Designing a nanobody against the helical surface of FliS

A helical surface where acidic and basic side chains lie among exposed leucines and a tyrosine poses an awkward chemical problem: a binder has to cover the greasy parts without stranding charged groups away from water. Here that surface belongs to FliS, a flagellar secretion chaperone from Gammaproteobacteria, and the binder is a nanobody (VHH). The structures and outcomes below are all model predictions, and none has been checked by experiment.

Target sequence: MNLALKKQFIKQYSDNYVETAVSEATPHKLVEMLYDAATRNIKLAKVFIQQGNNEKKSEHINKALAIINALRAGVDMDKGGEVAGNLFDLYDYCYRRLFEASLKNDTEVLDEILSHITSVSEAWKDMPENYRRASKAQIDQMSA

Starting nanobody: EVQLVESGGGLVQAGGSLRLSCVASGIISRSAVLAWYRQPPGNERDWVATIIRLFPSYADSVKGRFTVSRDNAKNTLYLQMNSLEPEDTATYYCWDDDHDIWGQGTLVTVSS

Backbone model:
Amino acid sequence: MNLALKKQFIKQYSDNYVETAVSEATPHKLVEMLYDAATRNIKLAKVFIQQGNNEKKSEHINKALAIINALRAGVDMDKGGEVAGNLFDLYDYCYRRLFEASLKNDTEVLDEILSHITSVSEAWKDMPENYRRASKAQIDQMSA
Amino acid sequence: EVQLVESGGGLVQAGGSLRLSCVASGIISRSAVLAWYRQPPGNERDWVATIIRLFPSYADSVKGRFTVSRDNAKNTLYLQMNSLEPEDTATYYCWDDDHDIWGQGTLVTVSS
């Protein structure tokens, strides 16, 4: 798992407890935590839209956008093959639709984006045990 | 220019199944994002399912009952609908994000 995703996760959670957990997590676990953080921020933005609090809504939308951008930037288009292209297109669509939903305060589009992130998060979590535990070895063997 | 044509709608009893097709003239195989929406009679259009390349996602109301898939060689998007309920009665539309185009719709009626 690349350094950009680690930096974005640390940036998303700015306290020392989160940074310590991130430094000990596998690359697979770090991406899983990014999906969870994006979901949480989108859900909070939806709540603040319903409350008419545009300042708090924008804060959480901006956090979600930053997470999705970090996930998108972490895709290795040169070496990742078809899977990398599929992930890039997913993040690109979610980023664009999230931005549009924030401009229009469209909570139905936010719910659609939540479904996309949840679906990919579930697929990420369902990877075979050896892939999830051996992600450090993948980094060492594949060398970027 | 890309045009979308839905088919496969009809009258079905509750608990039944239907498979909808959306055939594109043109380059649907290059579109990253394809979706199904539905408009119940007298209501607004609701999101049903989206497929982003290989990744399908579903509205909660259809999850586990509906399956979206694509066949790029045939320029076709599919929606397999199982365990249909009267609340699924609607006109179903396909949507292509890359071209921002909609089909004309196909009516699905689920009787109790």
């Amino acid at each position: 798992m690349n350094l950009a995703l680690k930096k974005q996760f640390i940036k998303q959670y700015s306290d020392n407890y989160v940074e310590t957990a991130v430094s000990e997590a596998t690359p697979h676990k770090l991406v899983e935590m990014l999906y969870d953080a994006a979901t949480r921020n989108i859900k909070l933005a939806k709540v603040f839209i319903q409350q008419g609090n545009n300042e708090k809504k924008s804060e959480h939308i901006n956090k979600a956008l930053a997470i999705i951008n970090a996930l998108r930037a972490g895709v290795d288009m040169d070496k990742g093959g078809e899977v990398a292209g599929n992930l890039f297109d997913l993040y690109d669509y979610c980023y664009r639709r999230l931005f549009e939903a924030s401009l229009k305060n469209d909570t139905e589009v936010l719910d659609e984006i939540l479904s996309h992130i949840t679906s990919v998060s579930e697929a990420w979590k369902d990877m075979p045990e050896n892939y999830r535990r051996a992600s450090k070895a993948q980094i060492d063997q594949m060398s970027a | 220019e890309v045009q979308l044509v839905e088919s496969g709608g009809g009258l079905v009893q509750a608990g039944g199944s239907l498979r909808l097709s959306c055939v594109a003239s043109g380059i649907i195989s290059r579109s990253a994002v394809l979706a199904w929406y539905r408009q119940p009679p007298g209501n607004e259009r609701d999101w049903v399912a989206t497929i982003i390349r290989l990744f399908p996602s579903y509205a909660d109301s259809v999850k586990g009952r509906f399956t979206v898939s694509r066949d790029n060689a045939k320029n076709t998007l599919y929606l397999q609908m199982n365990s249909l309920e009267p609340e699924d009665t609607a006109t179903y539309y396909c949507w292509d994000d890359d071209h921002d185009i909609w089909g004309q719709g196909t009516l699905v009626t689920v009787s109790s």

Numbering runs sequentially along each chain, with no antibody scheme. Swaps are always in the nanobody, and each round is compared with the parent sequence, meaning the best design up to that point.

1. F55Y is predicted to impair binding. In the parent, F55 in CDR2 rests against the target's N86, L87 and L90, whereas the tyrosine variant has no reliable modelled pose. A plausible reading is that the added hydroxyl is unwelcome beside the leucines. The phenylalanine stays.

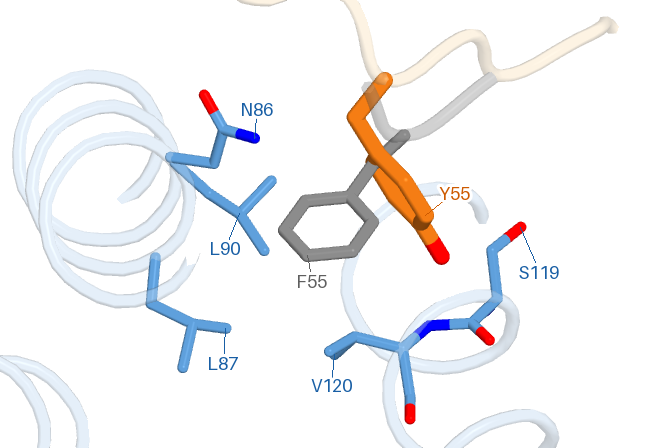
F55Y near target N86, L87 and L90, with the old side chain in gray, the new one in orange and target residues in blue. The close-ups each come from a single predicted structure, whose polar contacts are dashed; the text counts only contacts that most of the models share.

2. With I52L and L54V, both in CDR2, the nanobody is expected to be a much weaker binder. I52 lies against target D89, L90, Y93 and H116, while L54 meets target N86. The variant cannot be placed confidently, so neither swap is kept. Both preserve hydrophobicity, which suggests that shape matters, though either could be responsible.

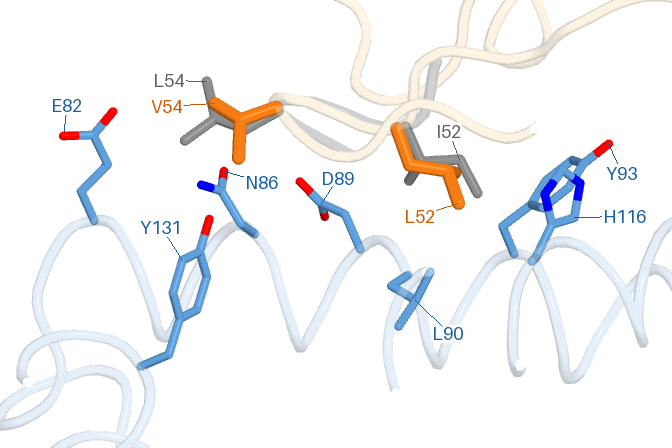
I52L and L54V with target N86, D89, L90, Y93 and H116.

3. I52W alone is predicted to impair binding severely. The isoleucine's contacts around target L90 and Y93 give way to an uncertain pose. An indole is probably too bulky for a position already so closely surrounded by the target, and the parent is unchanged.

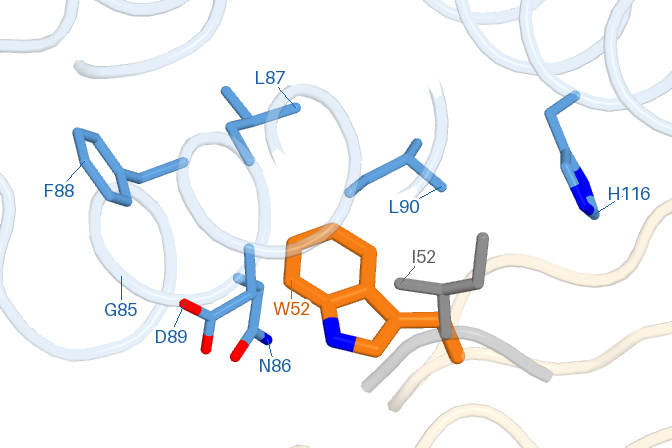
I52W with target N86, D89, L90 and H116.

4. Combining T50D and R53H in CDR2 gives what is expected to be a far weaker binder. The parent's T50 touches target H116, and its R53 lies along target N86 and D89, forming a salt bridge with the latter. No dependable pose emerges for the variant, which is dropped. Histidine is shorter than arginine and mostly neutral, so it may lose the bridge, but the new aspartate could also be costly.

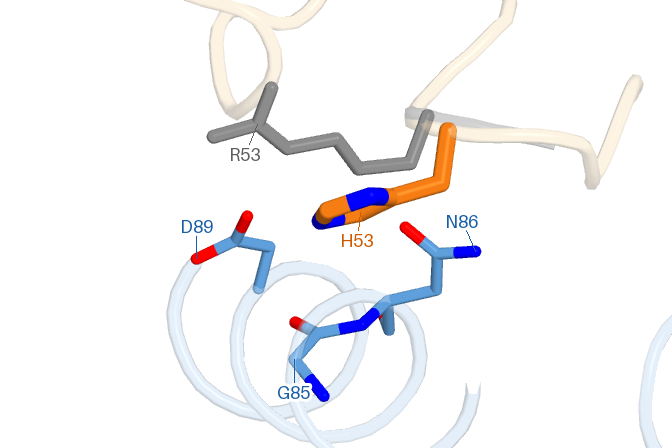
R53H near target G85, N86 and D89, with the variant overlaid on the parent's pose.

5. S57N is predicted to improve binding. This CDR2 serine sits against target S115 and H116 and hydrogen bonds to H116 and S119. Asparagine keeps the bond to H116 and forms bonds to S115, including its backbone. Elsewhere, binder R53 picks up target G85 while binder F55 loses touch with the leucines, so the gain may reflect a small shift of the loop as well. N57 is carried forward.

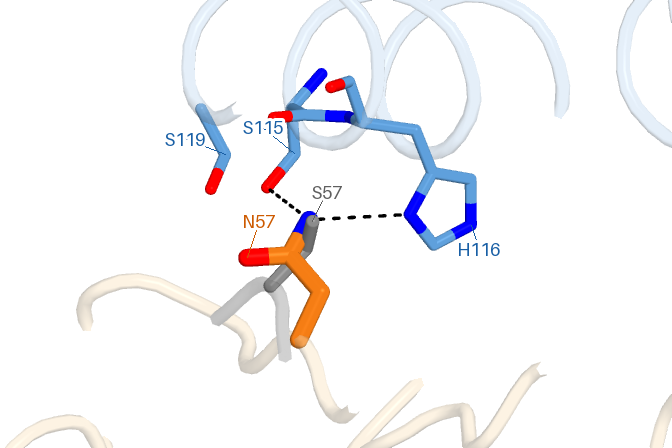
S57N with target S115, H116 and S119.

6. A large loss of binding is predicted for I52D with R53H. The pair puts a carboxylate where I52 meets target D89, L90 and Y93, and removes the arginine that pairs with D89. The variant has no trustworthy pose. Repulsion from that target acid is a reasonable guess, although the swaps cannot be separated. Both are discarded.

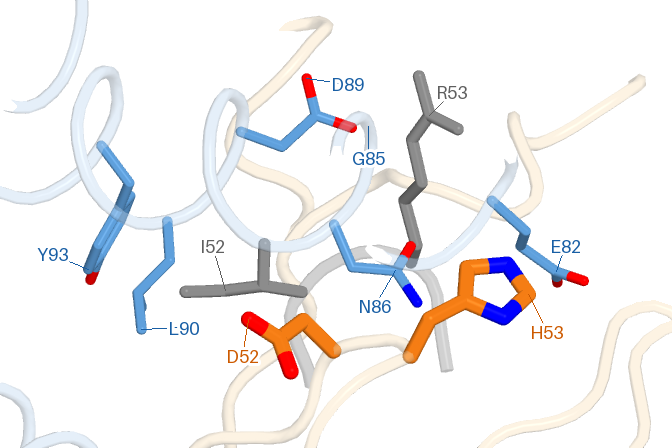
I52D and R53H with target N86, D89, L90 and Y93.

7. The variant carrying A32P and I52V is expected to be a stronger binder. In CDR1, proline touches target D89 just as alanine does. Valine retains the isoleucine's contacts with target D89 and L90, though not with Y93 in this model. The contacts don't explain the gain; proline may stiffen its loop, or the smaller branched side chain may fit more easily. Both swaps enter the parent sequence.

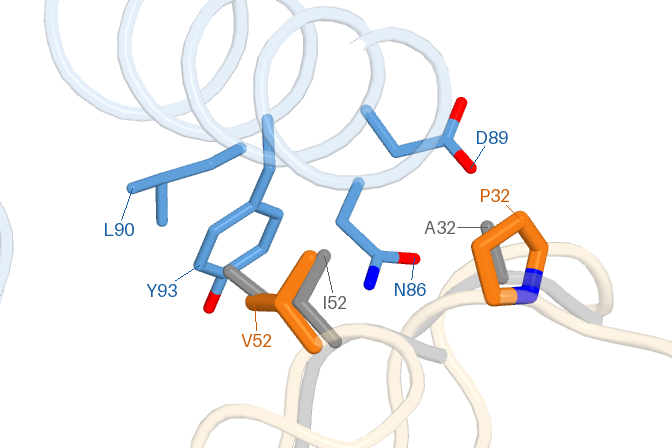
A32P and I52V with target D89, L90 and Y93.

8. N57A is predicted to improve binding further. The asparagine's hydrogen bond to target H116 disappears, and the alanine methyl simply nestles against S115 and H116. Hydrogen bonding is evidently optional here, perhaps because a polar group pays about as much to shed water as it recovers. A57 is kept.

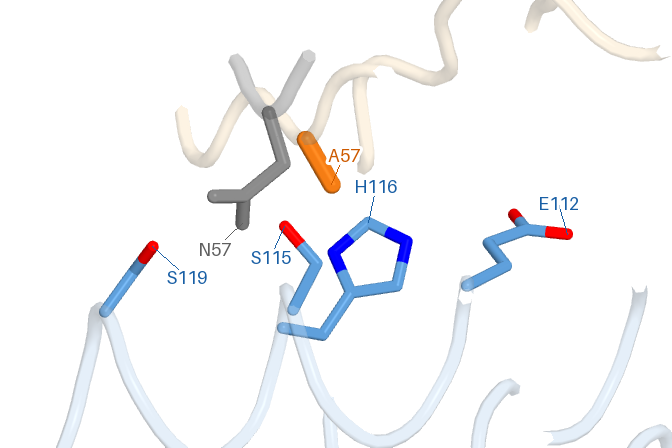
N57A with target S115, H116 and S119.

9. A57I is expected to make a much weaker binder. Isoleucine meets target H116 and S119 where alanine meets S115 and H116. The neighbors rearrange too: binder T50 loses target Y93 and its hydrogen bond to E112, binder V52 loses Y93 (which it touches in the current parent), and framework Y37 and W47 make new contacts. A bulky branch so near the backbone may lever the interface out of position. Alanine remains.

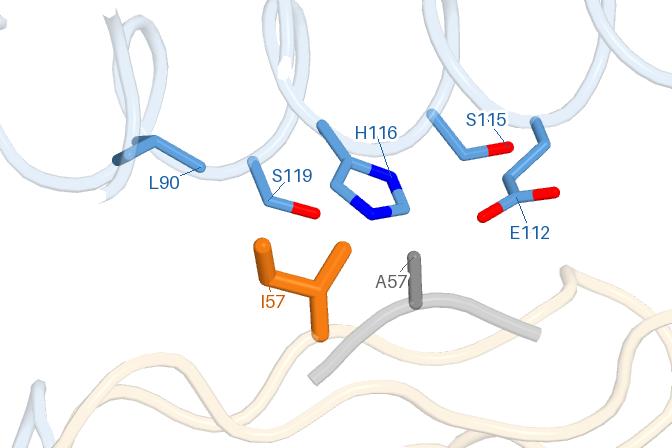
A57I with target E112, S115, H116 and S119.

10. Together, V33I and R53M are predicted to impair binding heavily. V33 in CDR1 leans on target Y93, and R53 supplies the salt bridge to target D89. Methionine has much of arginine's length without its charge, while isoleucine adds bulk beside the tyrosine. With no reliable pose, either explanation is possible, and neither swap is retained.

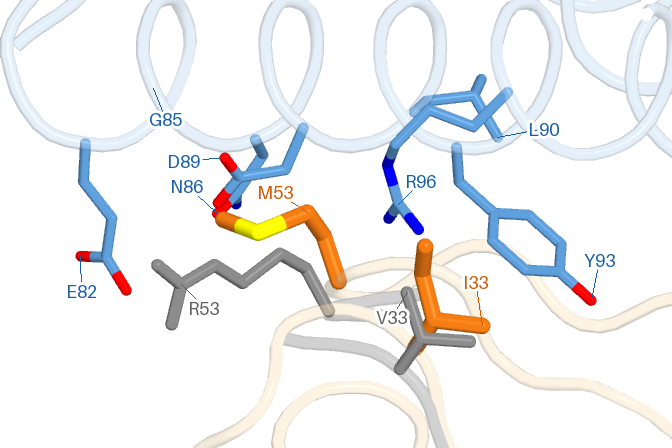
V33I and R53M near target N86, D89 and Y93, with the variant overlaid on the parent's pose.

11. For V52G plus W95V, the expectation is a far weaker binder. In the parent, V52 covers target D89, L90 and Y93, and W95 in CDR3 also lies on Y93. The variant docks differently, with G52 only grazing target V47 and Q51, and V95 making no lasting contact. Stripping away so much nonpolar surface probably leaves too little to hold the original site. The parent stands.

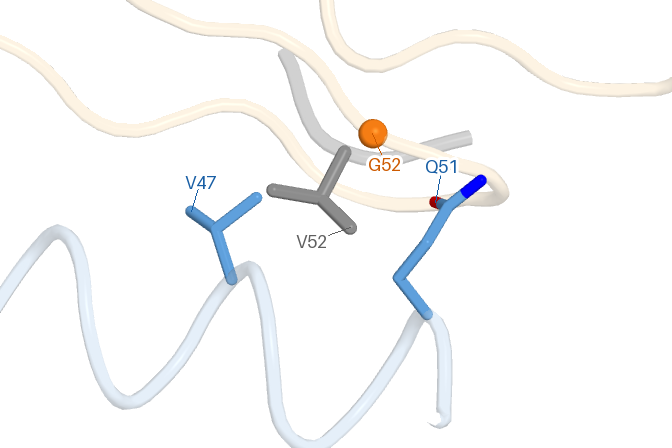
V52G near target V47 and Q51, with the parent overlaid on the variant's pose.

12. P56N with A57E is predicted to leave binding about the same. In CDR2, P56 only brushes target S119, and asparagine has no consistent partner. Glutamate keeps the alanine's contacts with target S115 and H116 and adds hydrogen bonds to S115 and S119. Position 57 thus seems able to take a longer side chain if it is flexible and polar, but the pair is not adopted.

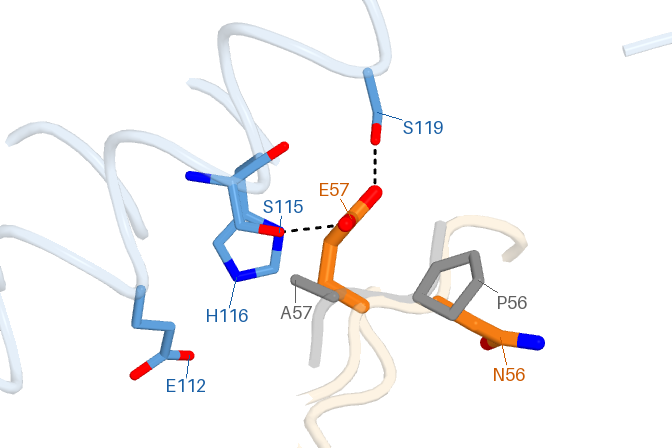
P56N and A57E with target S115, H116 and S119.

13. L54K and D97Y together are predicted to improve binding. L54 scarcely reaches target N86 in the parent, whereas lysine forms a salt bridge with target E82. In CDR3, D97 touches target Y93 and pairs with R96; tyrosine spreads across the target's Y93, R96, R97 and E100 and hydrogen bonds to E100. Binder D98 takes over the bridge to R96, and binder W95 shifts from Y93 to the target's R97. Either the new charge pair or the broader aromatic contact could account for the gain, and both swaps are carried forward.

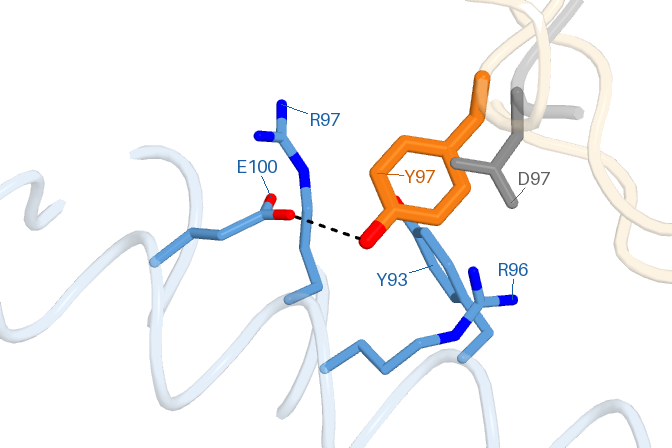
D97Y with target Y93, R96, R97 and E100.

14. Introducing V52E and Y97H is expected to give a much weaker binder, and no convincing pose is found. Glutamate would bring negative charge to the valine's place beside target D89 and L90. Histidine offers a smaller ring that may not reach target E100 as tyrosine does. Their separate costs are unknown, and both are rejected.

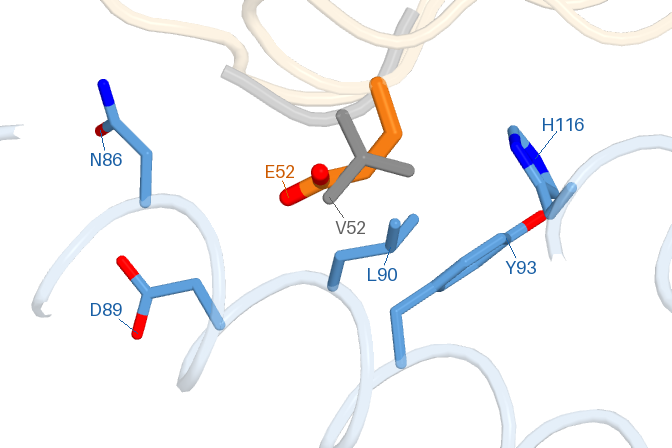
V52E with target D89, L90, Y93 and H116.

15. P32F with Y97P is predicted to impair binding. Phenylalanine still touches target D89, although binder V52 no longer does. Proline at 97 holds on to target Y93 but gives up R96, R97 and E100, hydrogen bond included. That shrunken footprint is the likelier cause, though the phenylalanine may contribute. The parent keeps P32 and Y97.

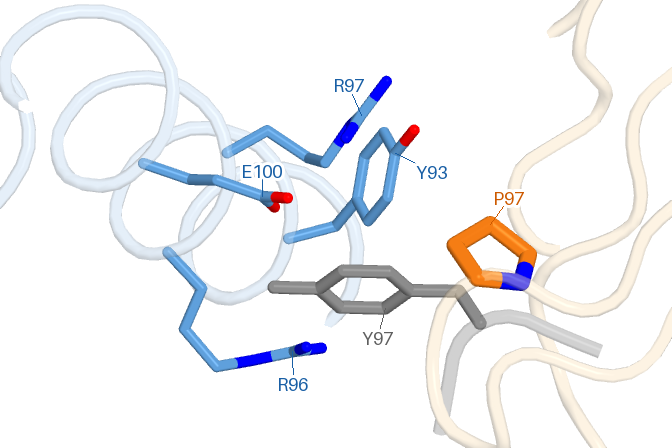
Y97P with target Y93, R96, R97 and E100.

16. F55V is expected to yield a weaker binder. In the current parent, the ring again lies against target N86, L87 and L90, while valine makes only glancing contact with L90. Taken with round 1, this suggests that the spot wants both the reach of a ring and a nonpolar tip. F55 is retained.

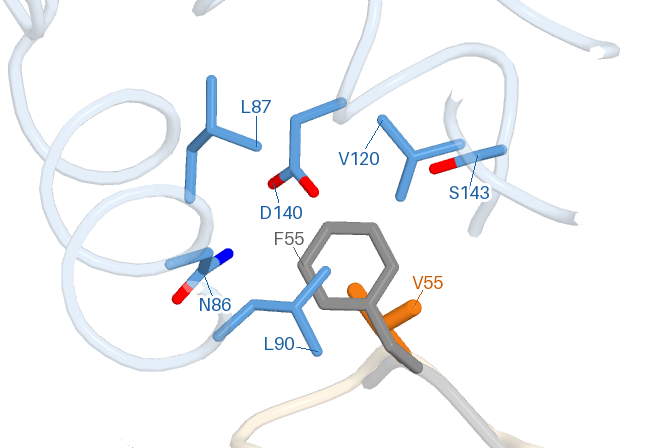
F55V with target N86, L87, L90 and V120.

17. Y58T has no appreciable predicted effect on binding. Tyrosine and threonine alike merely skim target S115, so this CDR2 position appears to be peripheral. The parent sequence is left as it is.

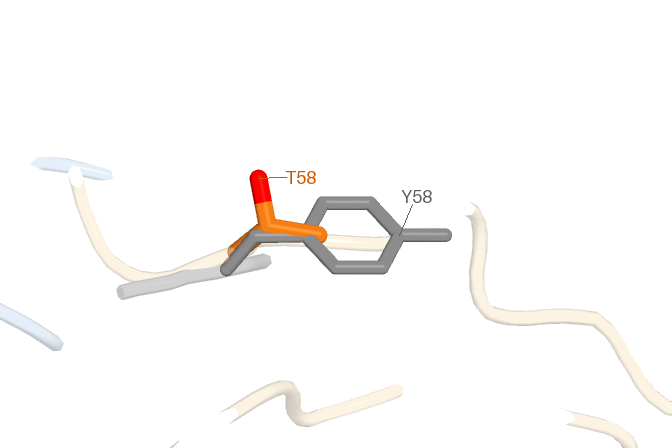
Y58T, with no target residue close enough to be drawn.

18. V33M is predicted to impair binding sharply. Methionine keeps the valine's contact with target Y93 and even extends to R96, so the contacts alone don't account for the loss. The longer chain may crowd the area around Y93 or support CDR1 less well. Valine stays.

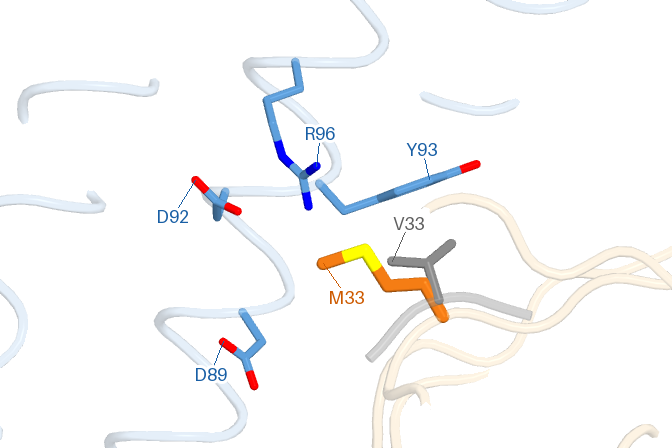
V33M with target D89, Y93 and R96.

The best design overall comes from round 13 and differs from the start by A32P, I52V, L54K, S57A and D97Y. It is expected to be a much stronger binder than the starting nanobody, and its interface is modelled with confidence.

Final nanobody: EVQLVESGGGLVQAGGSLRLSCVASGIISRSPVLAWYRQPPGNERDWVATIVRKFPAYADSVKGRFTVSRDNAKNTLYLQMNSLEPEDTATYYCWDYDHDIWGQGTLVTVSS

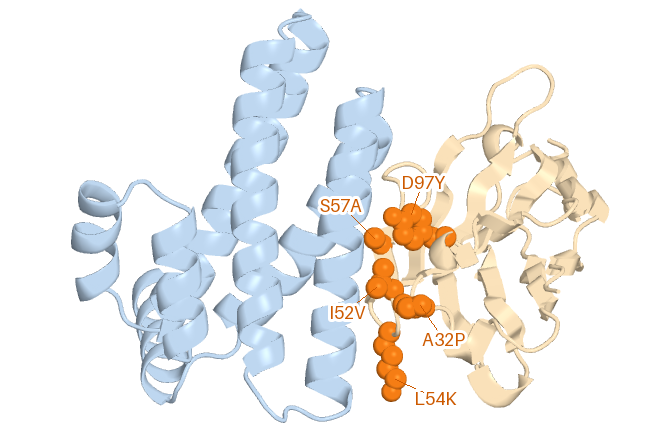
The final complex, with the target in pale blue, the nanobody in pale orange and the side chains that differ from the start as orange spheres.

So what does this target want? At the center, the predictions favor closely fitted nonpolar side chains: a compact branched residue at binder position 52 against target L90 and Y93, valine at 33 on Y93, and phenylalanine at 55 over L87 and L90. At 57, beside target H116, alanine does best. Proline at 32 suits the final design, though its gain is shared with V52.

Around that center, they favor complementary charges, with binder R53 opposite target D89, K54 opposite E82 and D98 opposite R96. Binder Y97 bridges the stretch from target Y93 to E100, with binder W95 against the target's R97. R53, K54, W95 and Y97 are only ever swapped alongside another residue, so their individual worth is inferred. The framework contributes too, with W47 against target E108 and E112, although binder D46 sits near the like-charged E108.

The clearest things to avoid, by these predictions, are tryptophan at 52, methionine at 33, isoleucine at 57, and tyrosine or valine at 55. Acids or glycine at 52 and replacements for R53 or Y97 also look risky, on the evidence of paired swaps. Extra contacts and hydrogen bonds do not reliably improve predicted binding here, so the fit of a side chain deserves attention first.